# Nanobody mutations against a Hymenobacter STAS domain-containing protein

Target, possibly a single domain of the protein: MIIFHELFPASYLLALAPAPTTTGEAELAAHLARACRSGKPAVWVDCRLLDSLSVTAAWLLWSCQQRLHRRKARLILCQVPTAVERTLQHTLAGTGTHLLIVPTLDDAAALL

Starting nanobody: QVQLVESGGGLVQAGGSLRLSCAASGFTSDDYYLWWYRQAPGKEREWVAAIDGLVGGTWYADSVKGRFTISRDNAKNTVYLQMNSLKPEDTAVYYCNVWLVEDDDTVSEYWGQGTQVTVSA

Backbone model:
Amino acid sequence: MIIFHELFPASYLLALAPAPTTTGEAELAAHLARACRSGKPAVWVDCRLLDSLSVTAAWLLWSCQQRLHRRKARLILCQVPTAVERTLQHTLAGTGTHLLIVPTLDDAAALL
Amino acid sequence: QVQLVESGGGLVQAGGSLRLSCAASGFTSDDYYLWWYRQAPGKEREWVAAIDGLVGGTWYADSVKGRFTISRDNAKNTVYLQMNSLKPEDTAVYYCNVWLVEDDDTVSEYWGQGTQVTVSA
Repeated sequence: MIIFHELFPASYLLALAPAPTTTGEAELAAHLARACRSGKPAVWVDCRLLDSLSVTAAWLLWSCQQRLHRRKARLILCQVPTAVERTLQHTLAGTGTHLLIVPTLDDAAALL
Repeated sequence: QVQLVESGGGLVQAGGSLRLSCAASGFTSDDYYLWWYRQAPGKEREWVAAIDGLVGGTWYADSVKGRFTISRDNAKNTVYLQMNSLKPEDTAVYYCNVWLVEDDDTVSEYWGQGTQVTVSA
């Protein structure tokens, strides 16, 4: 997984892209930790370029949401492909919580 | 120097219980992810359960949901895997794996040596 980031005044954006290598999950954990420690009131995850998501990555995203909730910040996923959304729903079904998914970055910005 | 030591494995009859421990030394931060993996003979290593050391969120593979419980005691720097209703297919070497979030926001990975769990019919 290739990960790009961008800082905005009220959010930390992560853009996720597929990579030919399979070792992206520890790298995702590092980028999510940086986003969580940034102090931003929101972390945005743009999934537009993904065709799939690993079960580990789904749990890392959920874990990031839990970490952000401790400081009343939000994780917002956007532009999530259907296959990725199915993986999120299946993986997280037993948690009693859901990730916040909106269609676009503009929709994520409107929630601030 | 970070070290992880698993313990609590052994031989148990089907339907029985075991409690595995993963004791960590060489770090005291709660900012980690801990994974339990298992590997049966002739099979690939598979993920079993995970815990977020900072917030305590837990997650389980479908094959162990409702039977296994992961928990932490950050004061003792130890994570536990309570295994109930054990089945012969749970027979494996169990490993703990830690992803430690460092102060510079990098992730360091550590593995324990493993502990054998054998479930007889």

The nanobody sits on a helical face of the target. Its Tyr33, Trp35, Trp59 and Trp99 cover a patch that includes target Ala29, Trp59 and Leu60, while its Asp31, Asp52 and Asp105 pair with target arginines. Numbering is sequential along each chain, rather than by antibody convention.

Every structure and binding outcome here is computed, and none is measured. Each step mutates the baseline, the best design so far, and is compared with it. Mutated residues are the nanobody's.

## Step 1: Ile51Thr + Leu54Met

In CDR2, Ile51 grazes target Trp59, while Leu54 lies against target Arg67 and hydrogen-bonds to Arg70 through its backbone. The pair brings a large predicted loss. Met54 keeps those contacts, but nanobody Tyr33 and Asp52 leave target Trp59. Thr51 may support the loop poorly, though neither mutation is isolated.

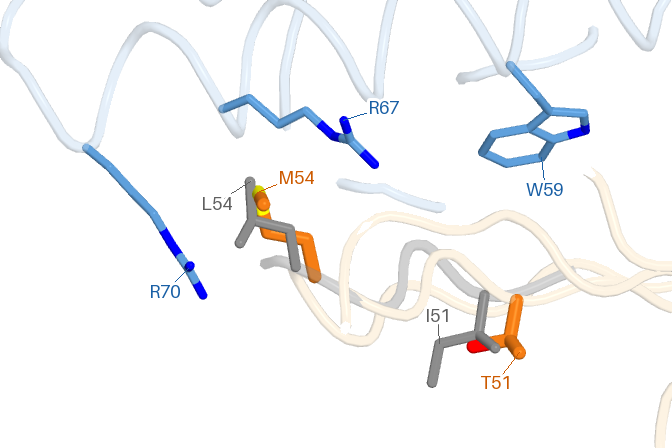
Ile51Thr + Leu54Met near target Trp59, Arg67 and Arg70, with old side chains gray, new ones orange and target residues blue. Only one of the repeated predictions is pictured each time, with dashes for its possible hydrogen bonds; the text goes by what most predictions agree on, which may be fewer bonds.

## Step 2: Ile51Leu + Val55Asp

Ile51 is again replaced, along with Val55, which rests on target Gln66, Arg67 and Arg70. This variant ranks worse. The pose shifts and Asp55 retains only Arg70, suggesting that charge substitutes poorly for nonpolar packing, although Leu51 may contribute.

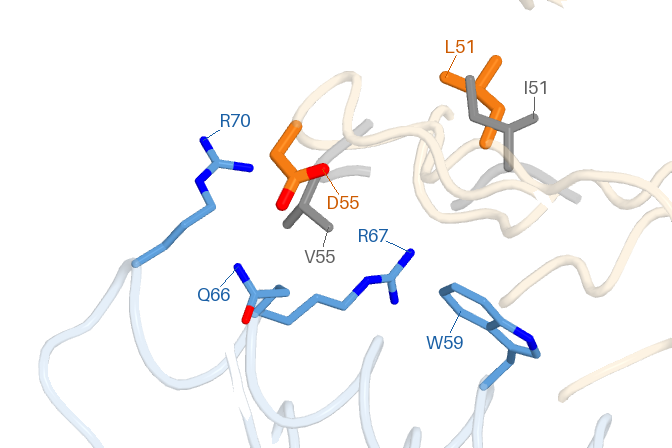
Ile51Leu + Val55Asp with target Trp59, Gln66, Arg67 and Arg70.

## Step 3: Tyr33Asn + Gly57Pro

Tyr33 of CDR1 contacts target Trp59, Leu60 and Arg67; Gly57 of CDR2 brushes target Trp59 and Trp62. The combination is predicted to be very harmful. No reliable pose emerges, perhaps because an aromatic surface is lost or proline strains the loop.

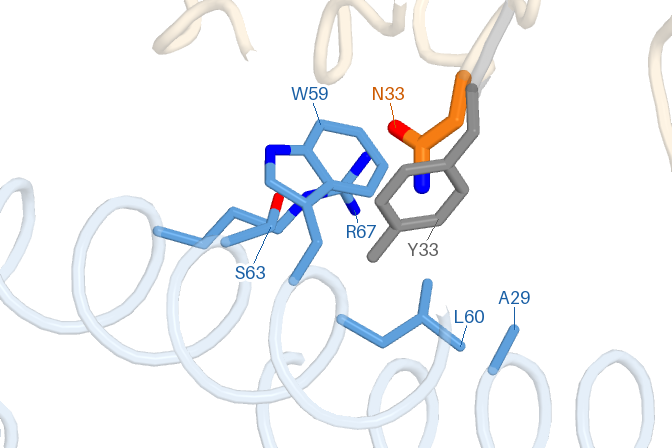
Tyr33Asn, overlaid on the baseline pose, with target Trp59, Leu60 and Arg67.

## Step 4: Ala50Phe

Ala50 of CDR2 sits against target Trp59. Phenylalanine is predicted to destabilize the complex greatly. The binding mode becomes uncertain, probably because the ring needs more room than is available.

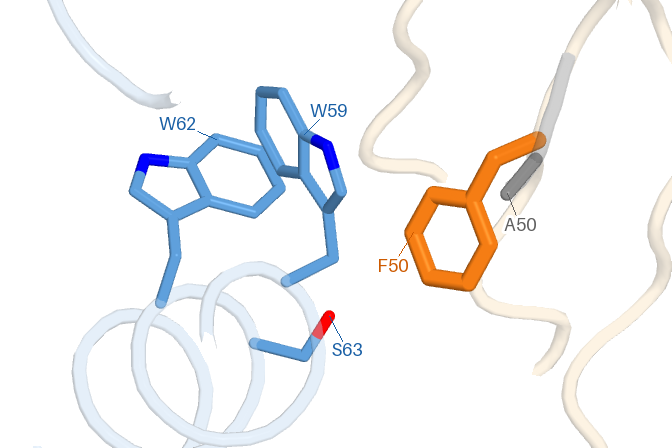
Ala50Phe beside target Trp59, Trp62 and Ser63.

## Step 5: Asp31Glu + Val107Ala

Asp31 of CDR1 forms salt bridges with target Arg37 and Arg67, and Val107 of CDR3 covers target Ala29 and Ala30. The variant ranks far worse and cannot be placed with confidence. A longer acid may misalign the bridges, or alanine may leave a gap.

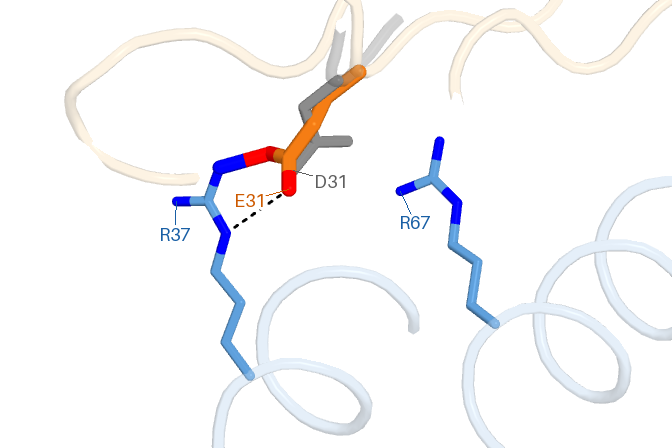
Asp31Glu with target Arg37 and Arg67.

## Step 6: Asp52Ala + Glu102Trp

Asp52 of CDR2 touches target Trp59, hydrogen-bonds to Ser63 and pairs with Arg67. The backbone of Glu102, in CDR3, bonds to target Arg37. Together the mutations are expected to reduce affinity sharply. The pose is unresolved; losing Asp52's polar interactions is a plausible cause, as is tryptophan's bulk.

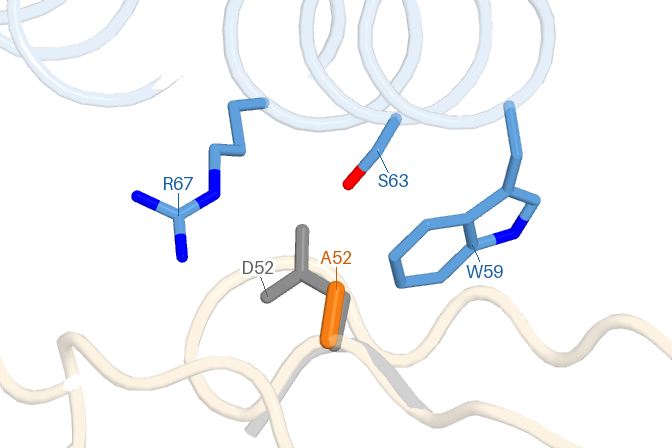
Asp52Ala, overlaid on the baseline pose, with target Trp59, Ser63 and Arg67.

## Step 7: Val101Ile + Glu102Gly

In CDR3, Val101 meets target Ala33, next to Glu102's backbone bond with target Arg37. The result is a predicted gain, and both mutations enter the baseline. The contacts are unchanged, so the cause is unclear: isoleucine may cover Ala33 more fully, or glycine may ease the turn.

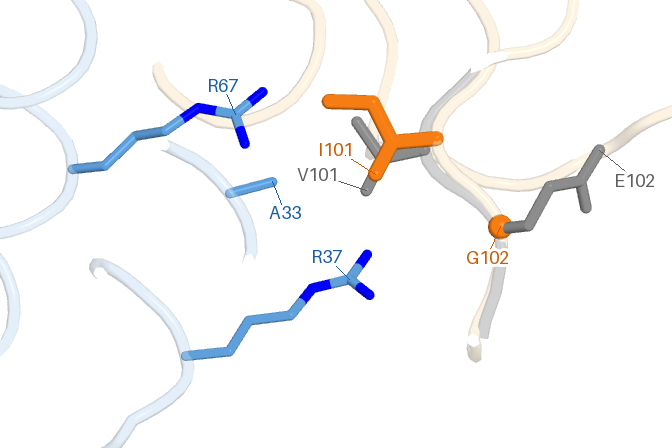
Val101Ile + Glu102Gly with target Ala33, Arg37 and Arg67.

## Step 8: Asp105Gly

Asp105 of CDR3 lies against target Arg34 and Arg37, forming a salt bridge with the latter. Glycine is predicted to be helpful and is carried forward. Gly105 only skims the target, but nanobody Asp103 gains a backbone hydrogen bond to Arg37. A better-seated loop may outweigh the lost bridge.

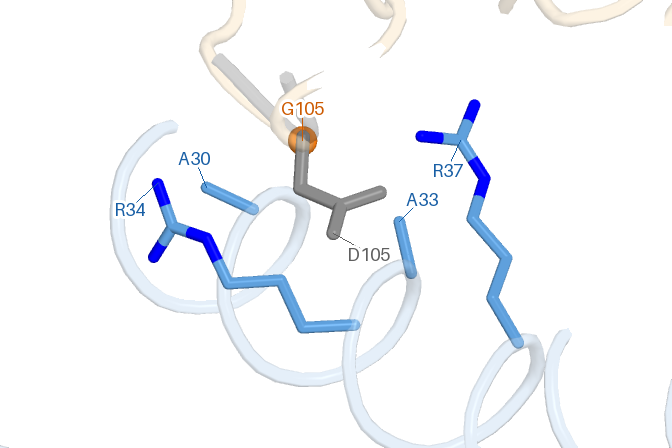
Asp105Gly near target Ala30, Ala33, Arg34 and Arg37.

## Step 9: Trp99Tyr

Trp99 of CDR3 spans target Glu25, Ala26, Ala29 and Leu60. Tyrosine gives a large predicted loss, with no dependable pose. Its smaller ring probably cannot fill the space the indole occupies.

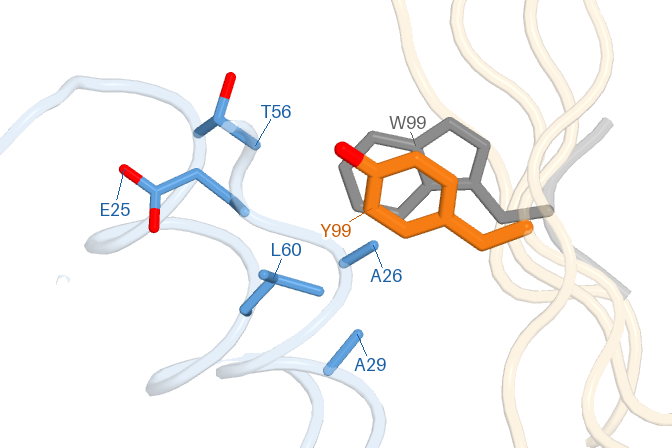
Trp99Tyr among target Glu25, Ala26, Ala29 and Leu60.

## Step 10: Gly57Lys

Gly57 now lightly touches target Trp62 and Gln66. With lysine, the design ranks far worse. Lys57 packs against both, so the contacts do not explain the result; crowding, or positive charge near an arginine-rich face, may be responsible.

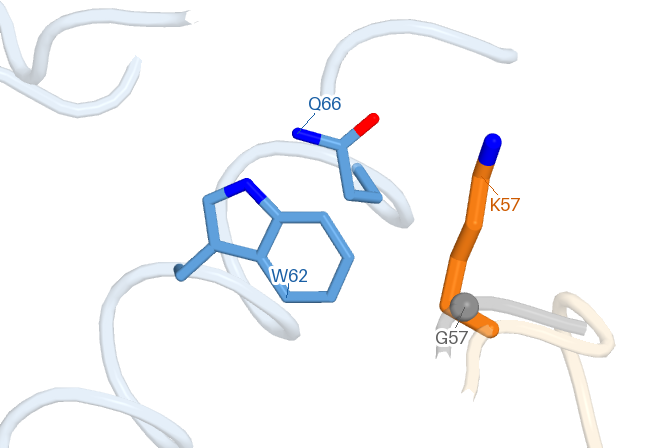
Gly57Lys with target Trp62 and Gln66.

## Step 11: Ile101Asp

Ile101 rests on target Ala33. Aspartate is predicted to destabilize the complex severely, and no convincing pose remains. Burying a carboxylate against a methyl group is probably costly, even with arginines nearby.

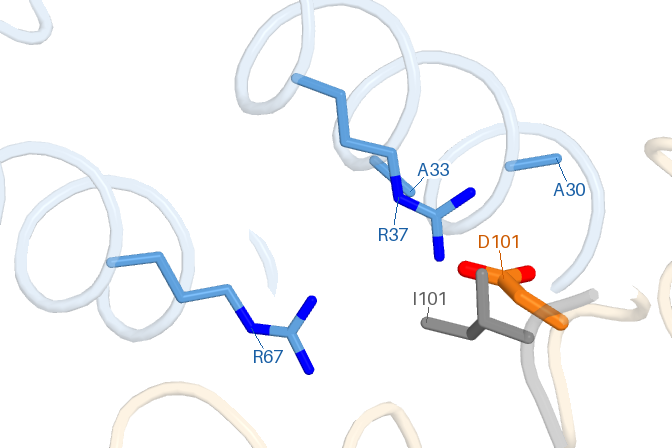
Ile101Asp, overlaid on the baseline pose, with target Ala33 and Arg37.

## Step 12: Tyr32Asp + Leu54Glu

Tyr32 of CDR1 grazes target Arg67, while Leu54 packs against it and bonds to target Arg70. The pair is predicted to be very harmful and leaves the pose uncertain. Both acids may displace useful packing, including any support Tyr32 gives its own loop.

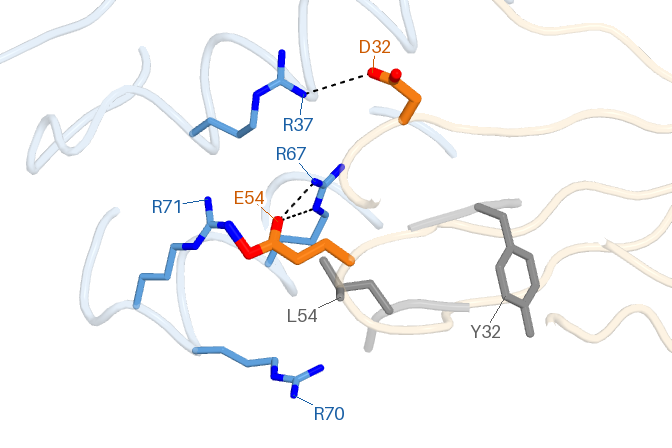
Tyr32Asp + Leu54Glu near target Arg37, Arg67, Arg70 and Arg71.

## Step 13: Asp31Ile

Asp31 bridges target Arg37 and Arg67. Isoleucine is expected to reduce affinity greatly. It touches both arginines without pairing with them, and nanobody Asp103 loses its bond to Arg37. Negative charge appears important here.

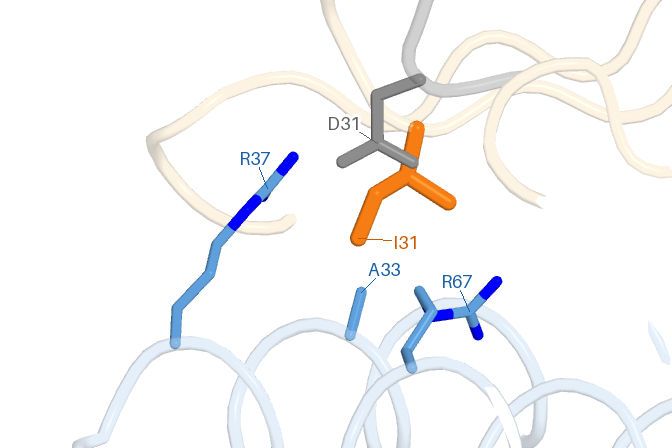
Asp31Ile with target Ala33, Arg37 and Arg67.

## Step 14: Leu54Glu

Leu54, which contacts target Arg67 and Arg70, is now mutated alone. The variant ranks worse. Glu54 keeps those contacts and adds a salt bridge to Arg67, but nanobody Tyr33 loses that arginine. The new bridge may disturb existing packing. The larger loss in step 12 suggests that Tyr32Asp added to the harm.

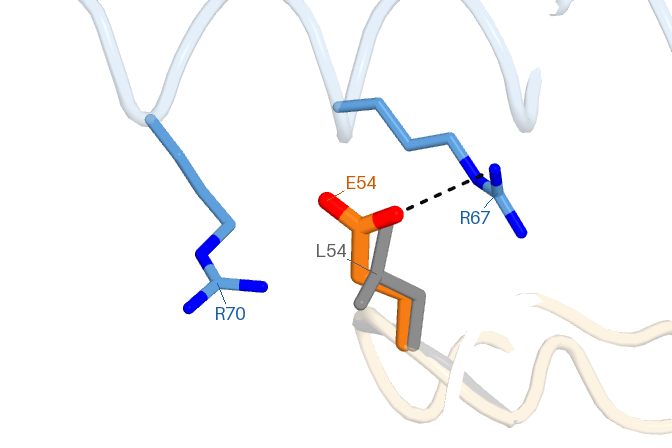
Leu54Glu with target Arg67 and Arg70.

## Step 15: Gly57Ala

Gly57 makes only glancing contact with target Trp62 and Gln66. Alanine is expected to enhance affinity and joins the baseline. Ala57 packs against Trp62, while nanobody Tyr33 trades target Ser63 for Ala29. A methyl probably fills the gap without lysine's length or charge.

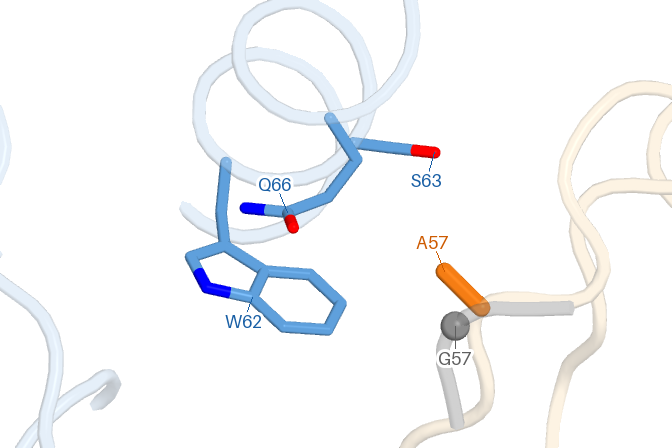
Gly57Ala beside target Trp62, Ser63 and Gln66.

## Step 16: Trp59Glu

Nanobody Trp59, in CDR2, lies against target Trp59, Trp62 and Ser63. Glutamate brings a predicted loss. Of these it retains only target Trp59, which nanobody Tyr33, Ala50 and Asp52 now also touch. Their contacts apparently cannot replace the indole's broad surface.

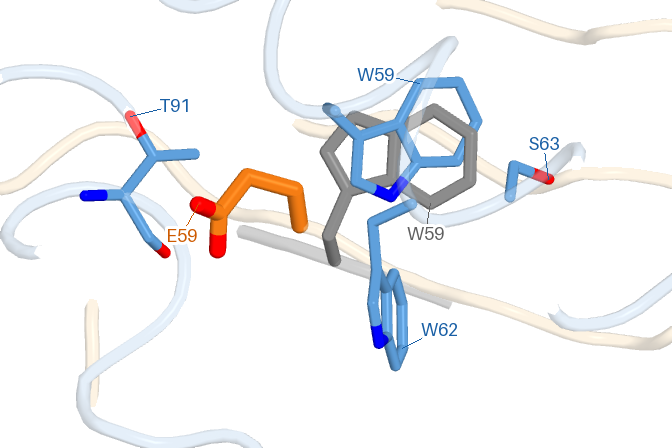
Trp59Glu with target Trp59, Trp62, Ser63 and Thr91.

## The resulting design

The best design is the step 15 baseline, carrying Gly57Ala + Val101Ile + Glu102Gly + Asp105Gly. It ranks far better than the start, and its interface is predicted with confidence.

Final nanobody: QVQLVESGGGLVQAGGSLRLSCAASGFTSDDYYLWWYRQAPGKEREWVAAIDGLVGATWYADSVKGRFTISRDNAKNTVYLQMNSLKPEDTAVYYCNVWLIGDDGTVSEYWGQGTQVTVSA

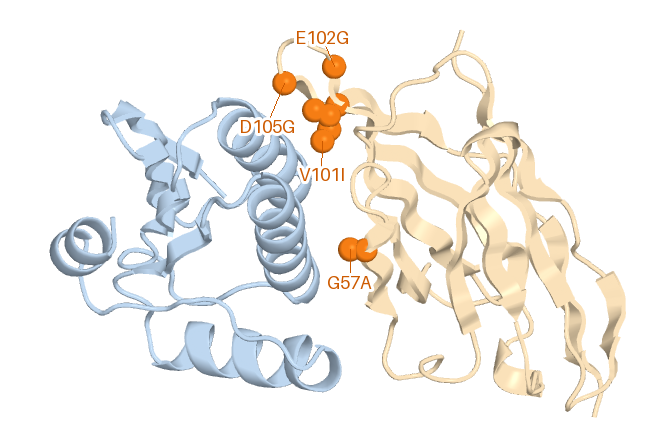
The whole final complex, with the target pale blue, the nanobody pale orange and the changed side chains as orange spheres.

## What the target wants from a binder

The predictions favor broad aromatic surfaces: nanobody Trp99 over target Ala26, Ala29 and Leu60, and nanobody Trp59 against target Trp59 and Trp62. Nonpolar side chains suit the surrounding sites, with Ile101 on target Ala33, Leu54 on Arg67, and a small Ala57 on Trp62. They also favor an acid at nanobody position 31, pairing with target Arg37 and Arg67. Nanobody Tyr33, Asp52, Val55 and Val107 carry further contacts, though each was mutated only in combination.

In CDR3, the modelled interface favors glycine at 105 and accommodates it at 102, with the loop's backbone bonding to target Arg34 and Arg37. The predictions disfavor bulk at nanobody position 50, lysine at 57, a smaller ring at 99, and acids at 54, 59 or 101, however inviting the target's arginines look.